User: The target is a YdhG-like domain-containing protein from Bacteroidota: MNIPETIETFLSRYDAQVSSNAHLLRELVLQNLPQVQEQLDVSAKMIGYCYGQKYSELICMLIPSQKGLKLGFYKGVDLPDPHHLLKGNGKISRYVEIKTVEDIEKAALQTMLAEALKTYHNRNIQS

The starting nanobody is: QVQLAESGGGLVQPGGSLRLSCSASGGIDDFLALGWYRQAPGKQRELVASIFDYDDSDTNYADSVKGRFTISRDNVEKRVYLEMNNLKPEDTAVYYCNAHRFNEDYWGQGTQVTVSS

A model of the two together, with the target as the first chain:
């Protein structure tokens, strides 16, 4: 039986620059999504941010790799993206690529987090 | 309940090719990741290949299959495929389709691939 992995231990496995940016991105998400739950998905190698236990209650995902960092959005296909931050070709999800600290500090990213929260509320009202 | 169905397994000679296919009840679109695992007799189940929803180019492969196997997703047919080329006896295993939602895994029943002369 293994001791559950912490967010800190998980991120420490990546290159210093990726890990540093991941911690900054993590802070941004927590500041912009009030009371969101932070949950590690070990097999998917990502950190989920959700308000419940169901997959459909996922807002976004922090996805590190050895060479980069992504912020994924559940139902990103439905998000307004006037600044063209979203990349990917998924049927449901999209992502924003994070290369630098400046990418984390963009007002457009904070706006996108707010829109993701708004979209989440709208889909739960209609449920 | 998510139900996965694999097809395409069989007996093939070394150097041969097979294409595995997988479908899910309700379609394949509502999963964070789709993949193929395999389990040979007396061994642990291991990842062969995976593909993520947010970008079809974000794929993972076991080192032993890189350059020989290709995972892909067909959004029209709602299937995930594993193209297996230049098959070797060590590729002999039961191959399982895997669908992953956040911290939840779903598995097919498996399809046997046997590479023997």
């Amino acid at each position: 039986m293994n001791i559950p992995e912490t967010i800190e231990t998980f991120l420490s496995r990546y290159d210093a620059q990726v890990s540093s940016n991941a911690h900054l991105l993590r802070e941004l998400v927590l500041q912009n999504l009030p009371q969101v739950q932070e949950q590690l998905d070990v097999s998917a190698k990502m950190i989920g941010y959700c308000y419940g236990q169901k997959y459909s209650e996922l807002i976004c995902m922090l996805i590190p790799s050895q060479k980069g960092l992504k912020l994924g959005f559940y139902k990103g296909v439905d998000l307004p993206d006037p600044h063209h931050l979203l990349k990917g070709n998924g049927k449901i999800s999209r992502y924003v690529e994070i290369k630098t600290v400046e990418d984390i500090e963009k007002a457009a990213l904070q706006t996108m987090l707010a829109e993701a929260l708004k979209t989440y509320h709208n889909r739960n009202i209609q449920s | 309940q998510v139900q996965l169905a694999e097809s395409g397994g069989g007996l093939v000679q070394p150097g041969g090719s097979l294409r595995l296919s997988c479908s899910a009840s309700g379609g394949i679109d509502d999963f964070l990741a789709l993949g193929w695992y395999r389990q040979a007799p007396g061994k642990q189940r291991e990842l062969v290949a995976s593909i993520f929803d947010y970008d079809d180019s974000d794929t993972n492969y076991a080192d032993s299959v890189k350059g020989r196997f290709t995972i892909s997703r067909d959004n029209v047919e709602k299937r995930v495929y594993l193209e297996m080329n230049n098959l070797k006896p060590e590729d002999t295993a039961v191959y399982y389709c895997n669908a992953h939602r956040f911290n939840e895994d779903y598995w097919g029943q498996g399809t046997q691939v046997t590479v023997s002369s």

All structures and binding outcomes here are computed predictions, not measurements.

State how Y54R with D55F alters the interaction between binder and target.

Advisor: The predicted interaction is diminished. In the binder's CDR2, Tyr54 lies against target Ile63, Lys70, Ser93 and Tyr95 and forms backbone hydrogen bonds with Asn89 and Gly90. Arginine keeps only Ile63 and reaches the target's Ala44 backbone as the pose shifts. Phenylalanine at 55 loses aspartate's hydrogen bond to target Tyr95. Either mutation could be responsible, and the starting design remains the parent.

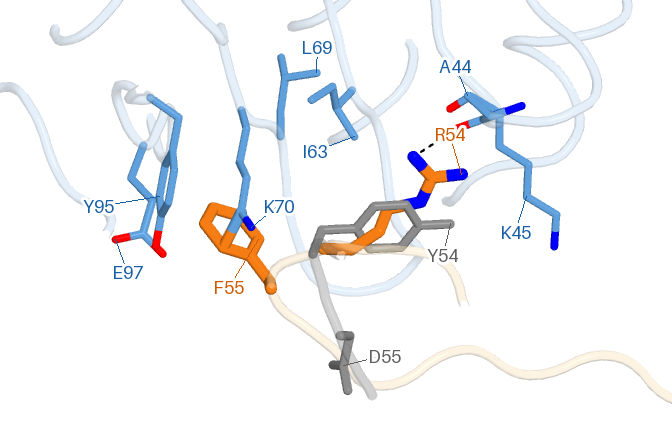
Y54R and D55F near target Ala44, Ile63, Lys70 and Tyr95, with the old binder overlaid on the new pose, old side chains gray, new ones orange and target residues blue. Here and below, any dashes link polar atoms that lie close in one sampled model; the text counts only contacts that most of the models share.

User: Should L32T go into the affinity-maturation round?

Advisor: No; it is predicted to undermine binding. Leu32 in CDR1 touches target Met46 and Tyr55, whereas the shorter, more polar threonine reaches only Met46. That patch seems to prefer a longer hydrophobic side chain.

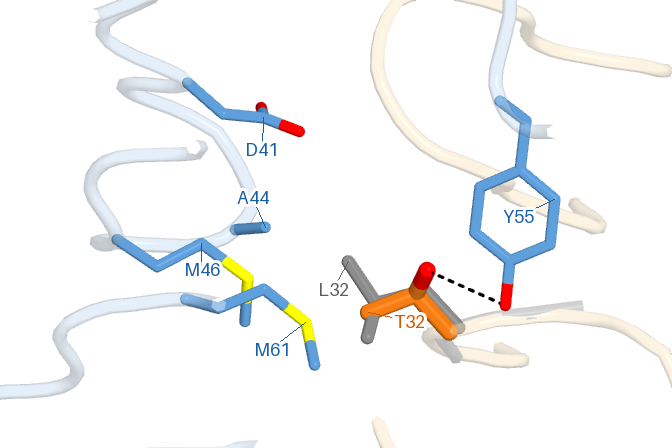
L32T beside target Met46 and Tyr55.

User: Does the variant with D53E and N103G still hold onto the target as well as before?

Advisor: Yes, about as well in the prediction, so the parent stays. In CDR2, Glu53 keeps hydrogen bonds to target Lys91 and Ser93 and adds one to the Ile92 backbone, though the bond to Gly90 goes. In CDR3, glycine gives up Asn103's hydrogen bonds to target Leu40 and Asp41. Gains and losses may cancel.

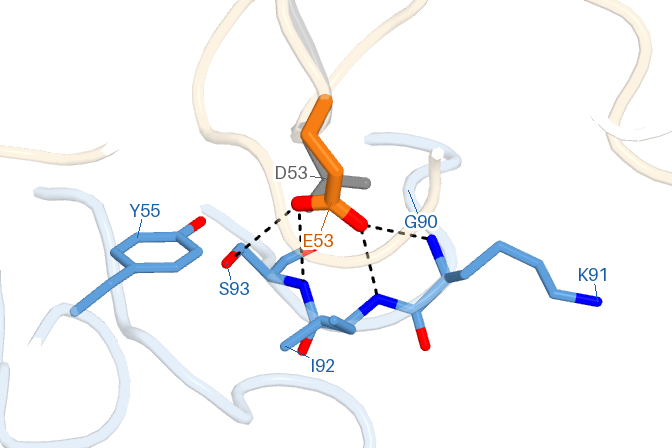
D53E beside target Gly90, Lys91, Ile92 and Ser93.

User: How do A33L and F52Y together alter the interaction?

Advisor: The modelled interaction is enhanced, and this variant becomes the parent. Ala33 in CDR1 has no stable contact, but leucine reaches target Ala44. Tyr52 in CDR2 keeps phenylalanine's contacts with target Ala44 and Met46 and adds a hydrogen bond to the Ala44 backbone, presumably through its hydroxyl. Binder Asp53 meanwhile loses its bonds to the target backbone. Neither mutation can be credited alone.

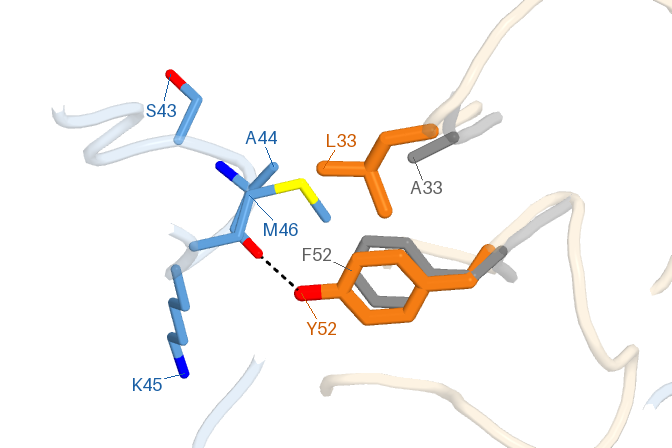
A33L and F52Y around target Ser43, Ala44 and Met46.

User: Should L33Q be carried into affinity maturation?

Advisor: No; it is expected to weaken binding. Glutamine still touches target Ala44, so the contacts alone don't explain the drop. A polar amide is plausibly a poorer partner than leucine for alanine's methyl group.

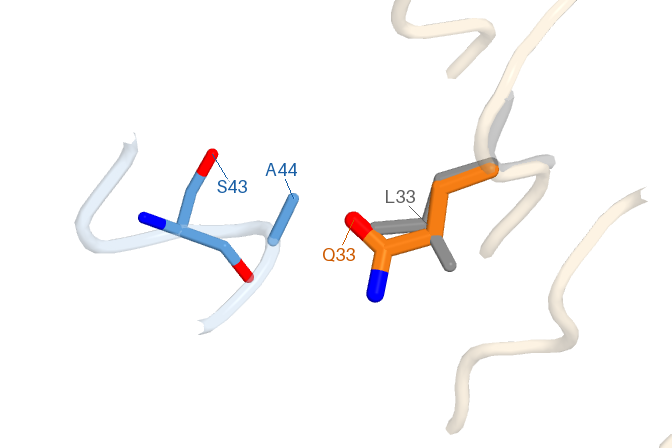
L33Q next to target Ser43 and Ala44.

User: With L33K and Y52F, does the binder hold on as well as the parent?

Advisor: No, it is predicted to hold on less well. Lys33 trades the nonpolar contact with target Ala44 for hydrogen bonds to Ser43. Phe52 still rests against target Ala44 and Met46 but has no hydroxyl to bond with the backbone. The new polar contacts apparently fail to compensate.

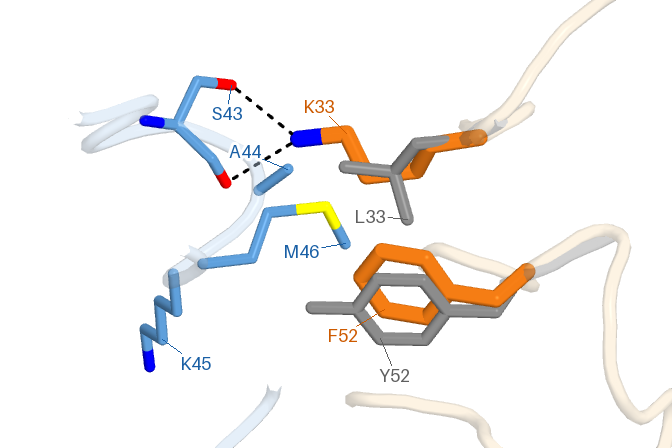
L33K and Y52F with target Ser43, Ala44 and Met46.

User: State how D53E alone alters the interaction.

Advisor: The predicted interaction is enhanced, making this the new parent. Binder Asp53 only grazes target Gly90, Lys91 and Ser93 in this background. Glutamate, one methylene longer, settles against Gly90 and Ile92 and hydrogen-bonds to the Ser93 side chain and the backbone of Lys91, Ile92 and Ser93. The extra reach probably lets its carboxylate meet the backbone amides. In the earlier pairing, N103G may mask the benefit, or the already well-bonded Asp53 may leave less to gain.

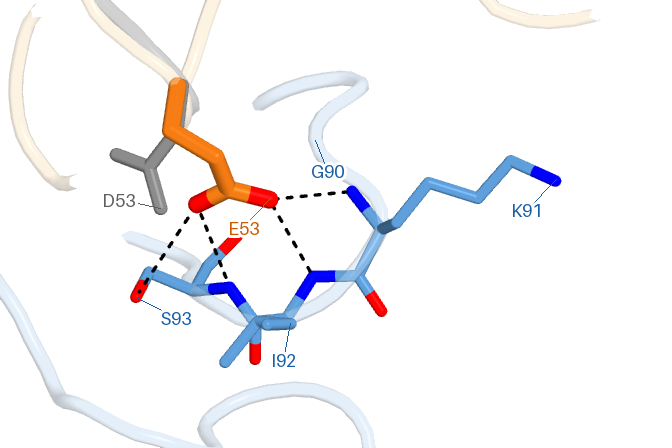
D53E against the target stretch from Gly90 to Ser93.

User: Should H100R go into the maturation round?

Advisor: No; the prediction is weaker binding. His100 in CDR3 lies against target Asp41 and hydrogen-bonds to it. Arginine makes a salt bridge instead, while binder Phe102 loses touch with Asp41 and binder Asp30 loses a hydrogen bond to target Tyr74. Fit may matter more here than charge pairing.

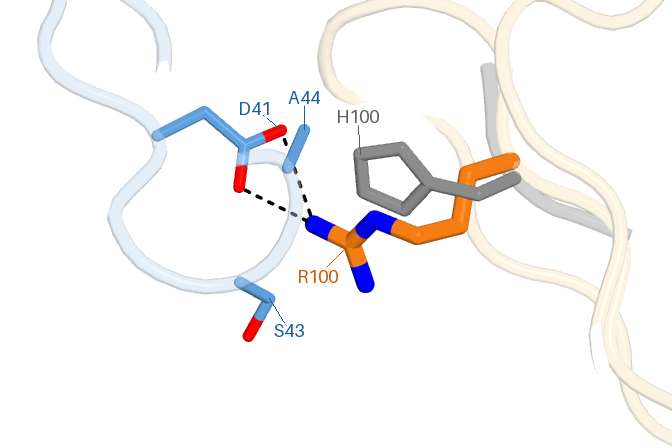
H100R near target Asp41, Ser43 and Ala44.

User: Does the variant with Y52I and R101F hold on as well as before?

Advisor: No, its computed hold is weaker. Arg101 in CDR3 contacts target Tyr55, and phenylalanine spreads further, onto Met46, Cys50, Gln53, Lys54 and Leu58. Binder Ile52, however, makes no lasting contact, abandoning target Ala44 and Met46. That loss may outweigh the broader CDR3 contact, though the mutations aren't tested separately.

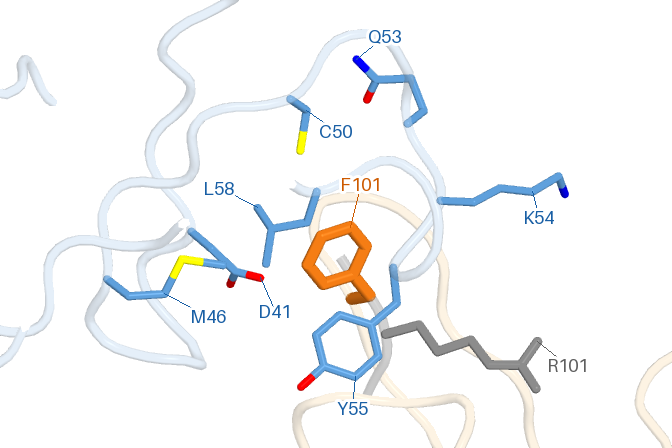
R101F among target Met46, Cys50, Tyr55 and Leu58.

User: How does E104V alter the interaction?

Advisor: It leaves the predicted interaction essentially unaltered, and the parent stays. Neither glutamate nor valine at this CDR3 position steadily engages the target, which probably explains the tolerance.

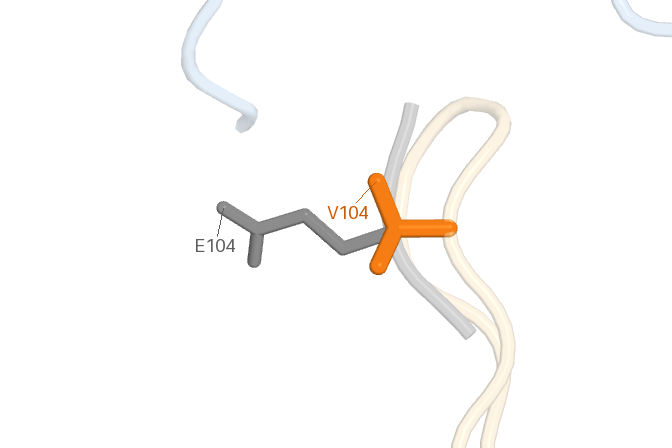
E104V, with no target residue close enough to draw.

User: Does D29S belong in the maturation round?

Advisor: It is optional; predicted binding is about the same, and it isn't carried forward. Both side chains at this CDR1 position touch target Lys91, suggesting that the negative charge is dispensable. Elsewhere, binder Asp30 loses contacts while binder Arg73 gains a hydrogen bond to target Asn89.

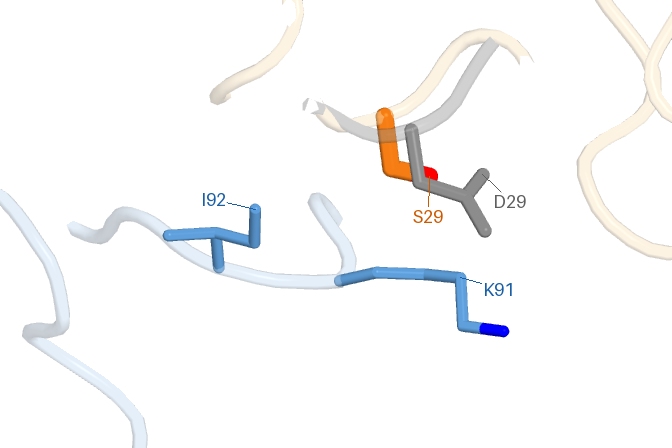
D29S beside target Lys91 and Ile92.

User: With D30E and Y54M, does the binder still hold on as well?

Advisor: No, it is expected to hold on less well. Asp30 in CDR1 contacts target Tyr55 and Ile92 and hydrogen-bonds to Tyr74; glutamate merely brushes the first two. Binder Met54 keeps the backbone bonds and much of tyrosine's site, exchanging target Lys70 for Met61 and Gly72. The lost Tyr74 bond, the missing aromatic ring, or both could account for the result.

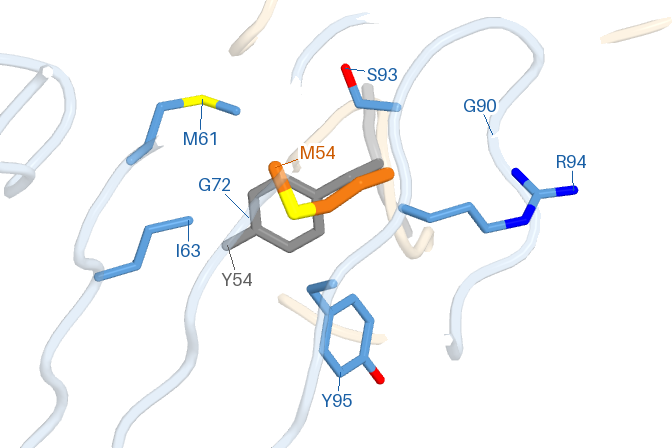
Y54M amid target Met61, Ile63, Ser93 and Tyr95.

User: State how D30T with Y54R alters the interaction.

Advisor: The modelled interaction is greatly diminished. Thr30 touches target Lys91 and Ile92 but lacks the bond to Tyr74. Arg54 loses the backbone pairing with target Asn89 and Gly90, bonding to Ala44 and Lys70 instead. The pose moves, and binder Tyr52 and Glu53 lose hydrogen bonds too. Both variants containing Y54R shift, which points to arginine without isolating it.

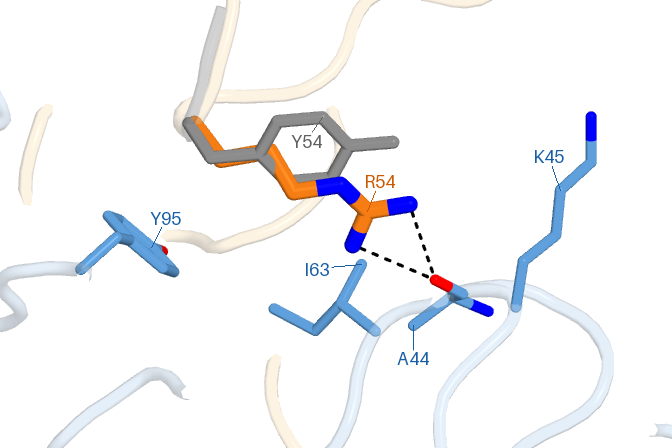
Y54R near target Ala44, Ile63 and Tyr95, with the old binder overlaid on the new pose.

User: Should Y54E go into affinity maturation?

Advisor: No; it is predicted to undermine binding severely. Glutamate only skims target Lys70, losing tyrosine's contacts with Ile63, Ser93 and Tyr95 and the backbone bonds to Asn89 and Gly90. The binder changes pose. A carboxylate seems ill suited to this partly hydrophobic site, even with a lysine nearby.

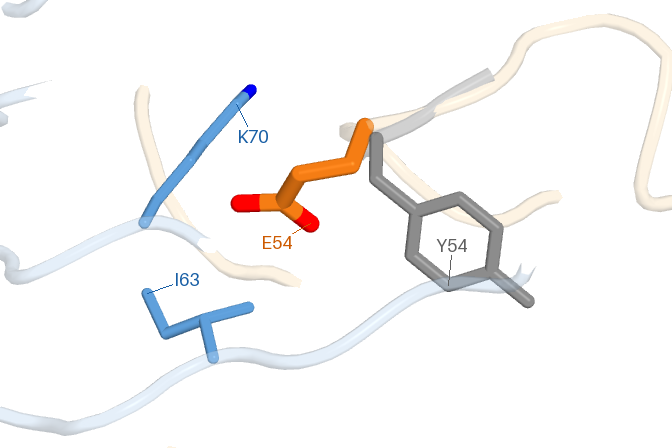
Y54E near target Ile63 and Lys70, with the old binder overlaid on the new pose.

User: Does the variant with Y54F and R101Q hold on as well as the parent?

Advisor: No, its predicted hold is weaker. Phe54 preserves the backbone bonds and most ring contacts but no longer touches target Lys70. Gln101 still meets target Tyr55, while binder Asp30 loses target Tyr55 and Tyr74. Tyrosine's hydroxyl may matter at 54, but R101Q could equally contribute.

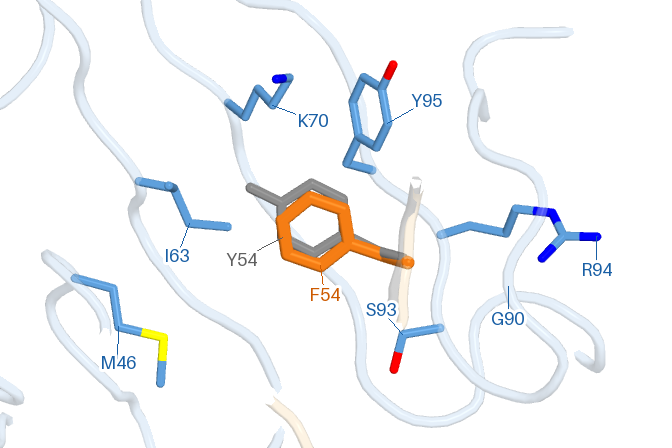
Y54F among target Ile63, Lys70, Ser93 and Tyr95.

User: Which design is best overall, and what does this target want from a binder?

Advisor: The best carries A33L, F52Y and D53E and is predicted to bind far better than the start.

Its sequence is: QVQLAESGGGLVQPGGSLRLSCSASGGIDDFLLLGWYRQAPGKQRELVASIYEYDDSDTNYADSVKGRFTISRDNVEKRVYLEMNNLKPEDTAVYYCNAHRFNEDYWGQGTQVTVSS

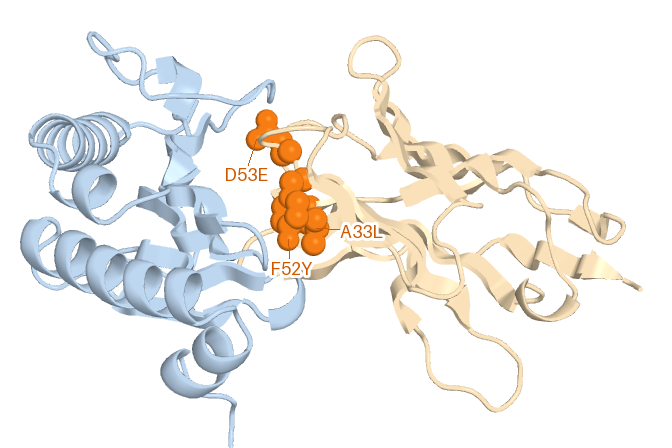
The final complex, with the target pale blue, the binder pale orange and the side chains changed by A33L, F52Y and D53E as orange spheres.

The predictions favor an interface built around CDR2. Binder position 54 does best as tyrosine, seated against target Ile63, Lys70, Ser93 and Tyr95. Position 53 benefits from glutamate's reach to the target backbone from Lys91 to Ser93. Tyrosine at 52 and leucine at 33 together cover target Ala44, combining a hydrogen bond with nonpolar contact.

Around that core, they favor binder Leu32 against target Met46 and Tyr55, and binder His100 against target Asp41. Binder Asp30 may help, though it is only changed alongside position 54. Positions 29 and 104 tolerate the substitutions tried.

The predictions argue most strongly against a charged residue at binder position 54. They also disfavor the polar replacements tried at 32 and 33, and arginine at 100 despite its salt bridge.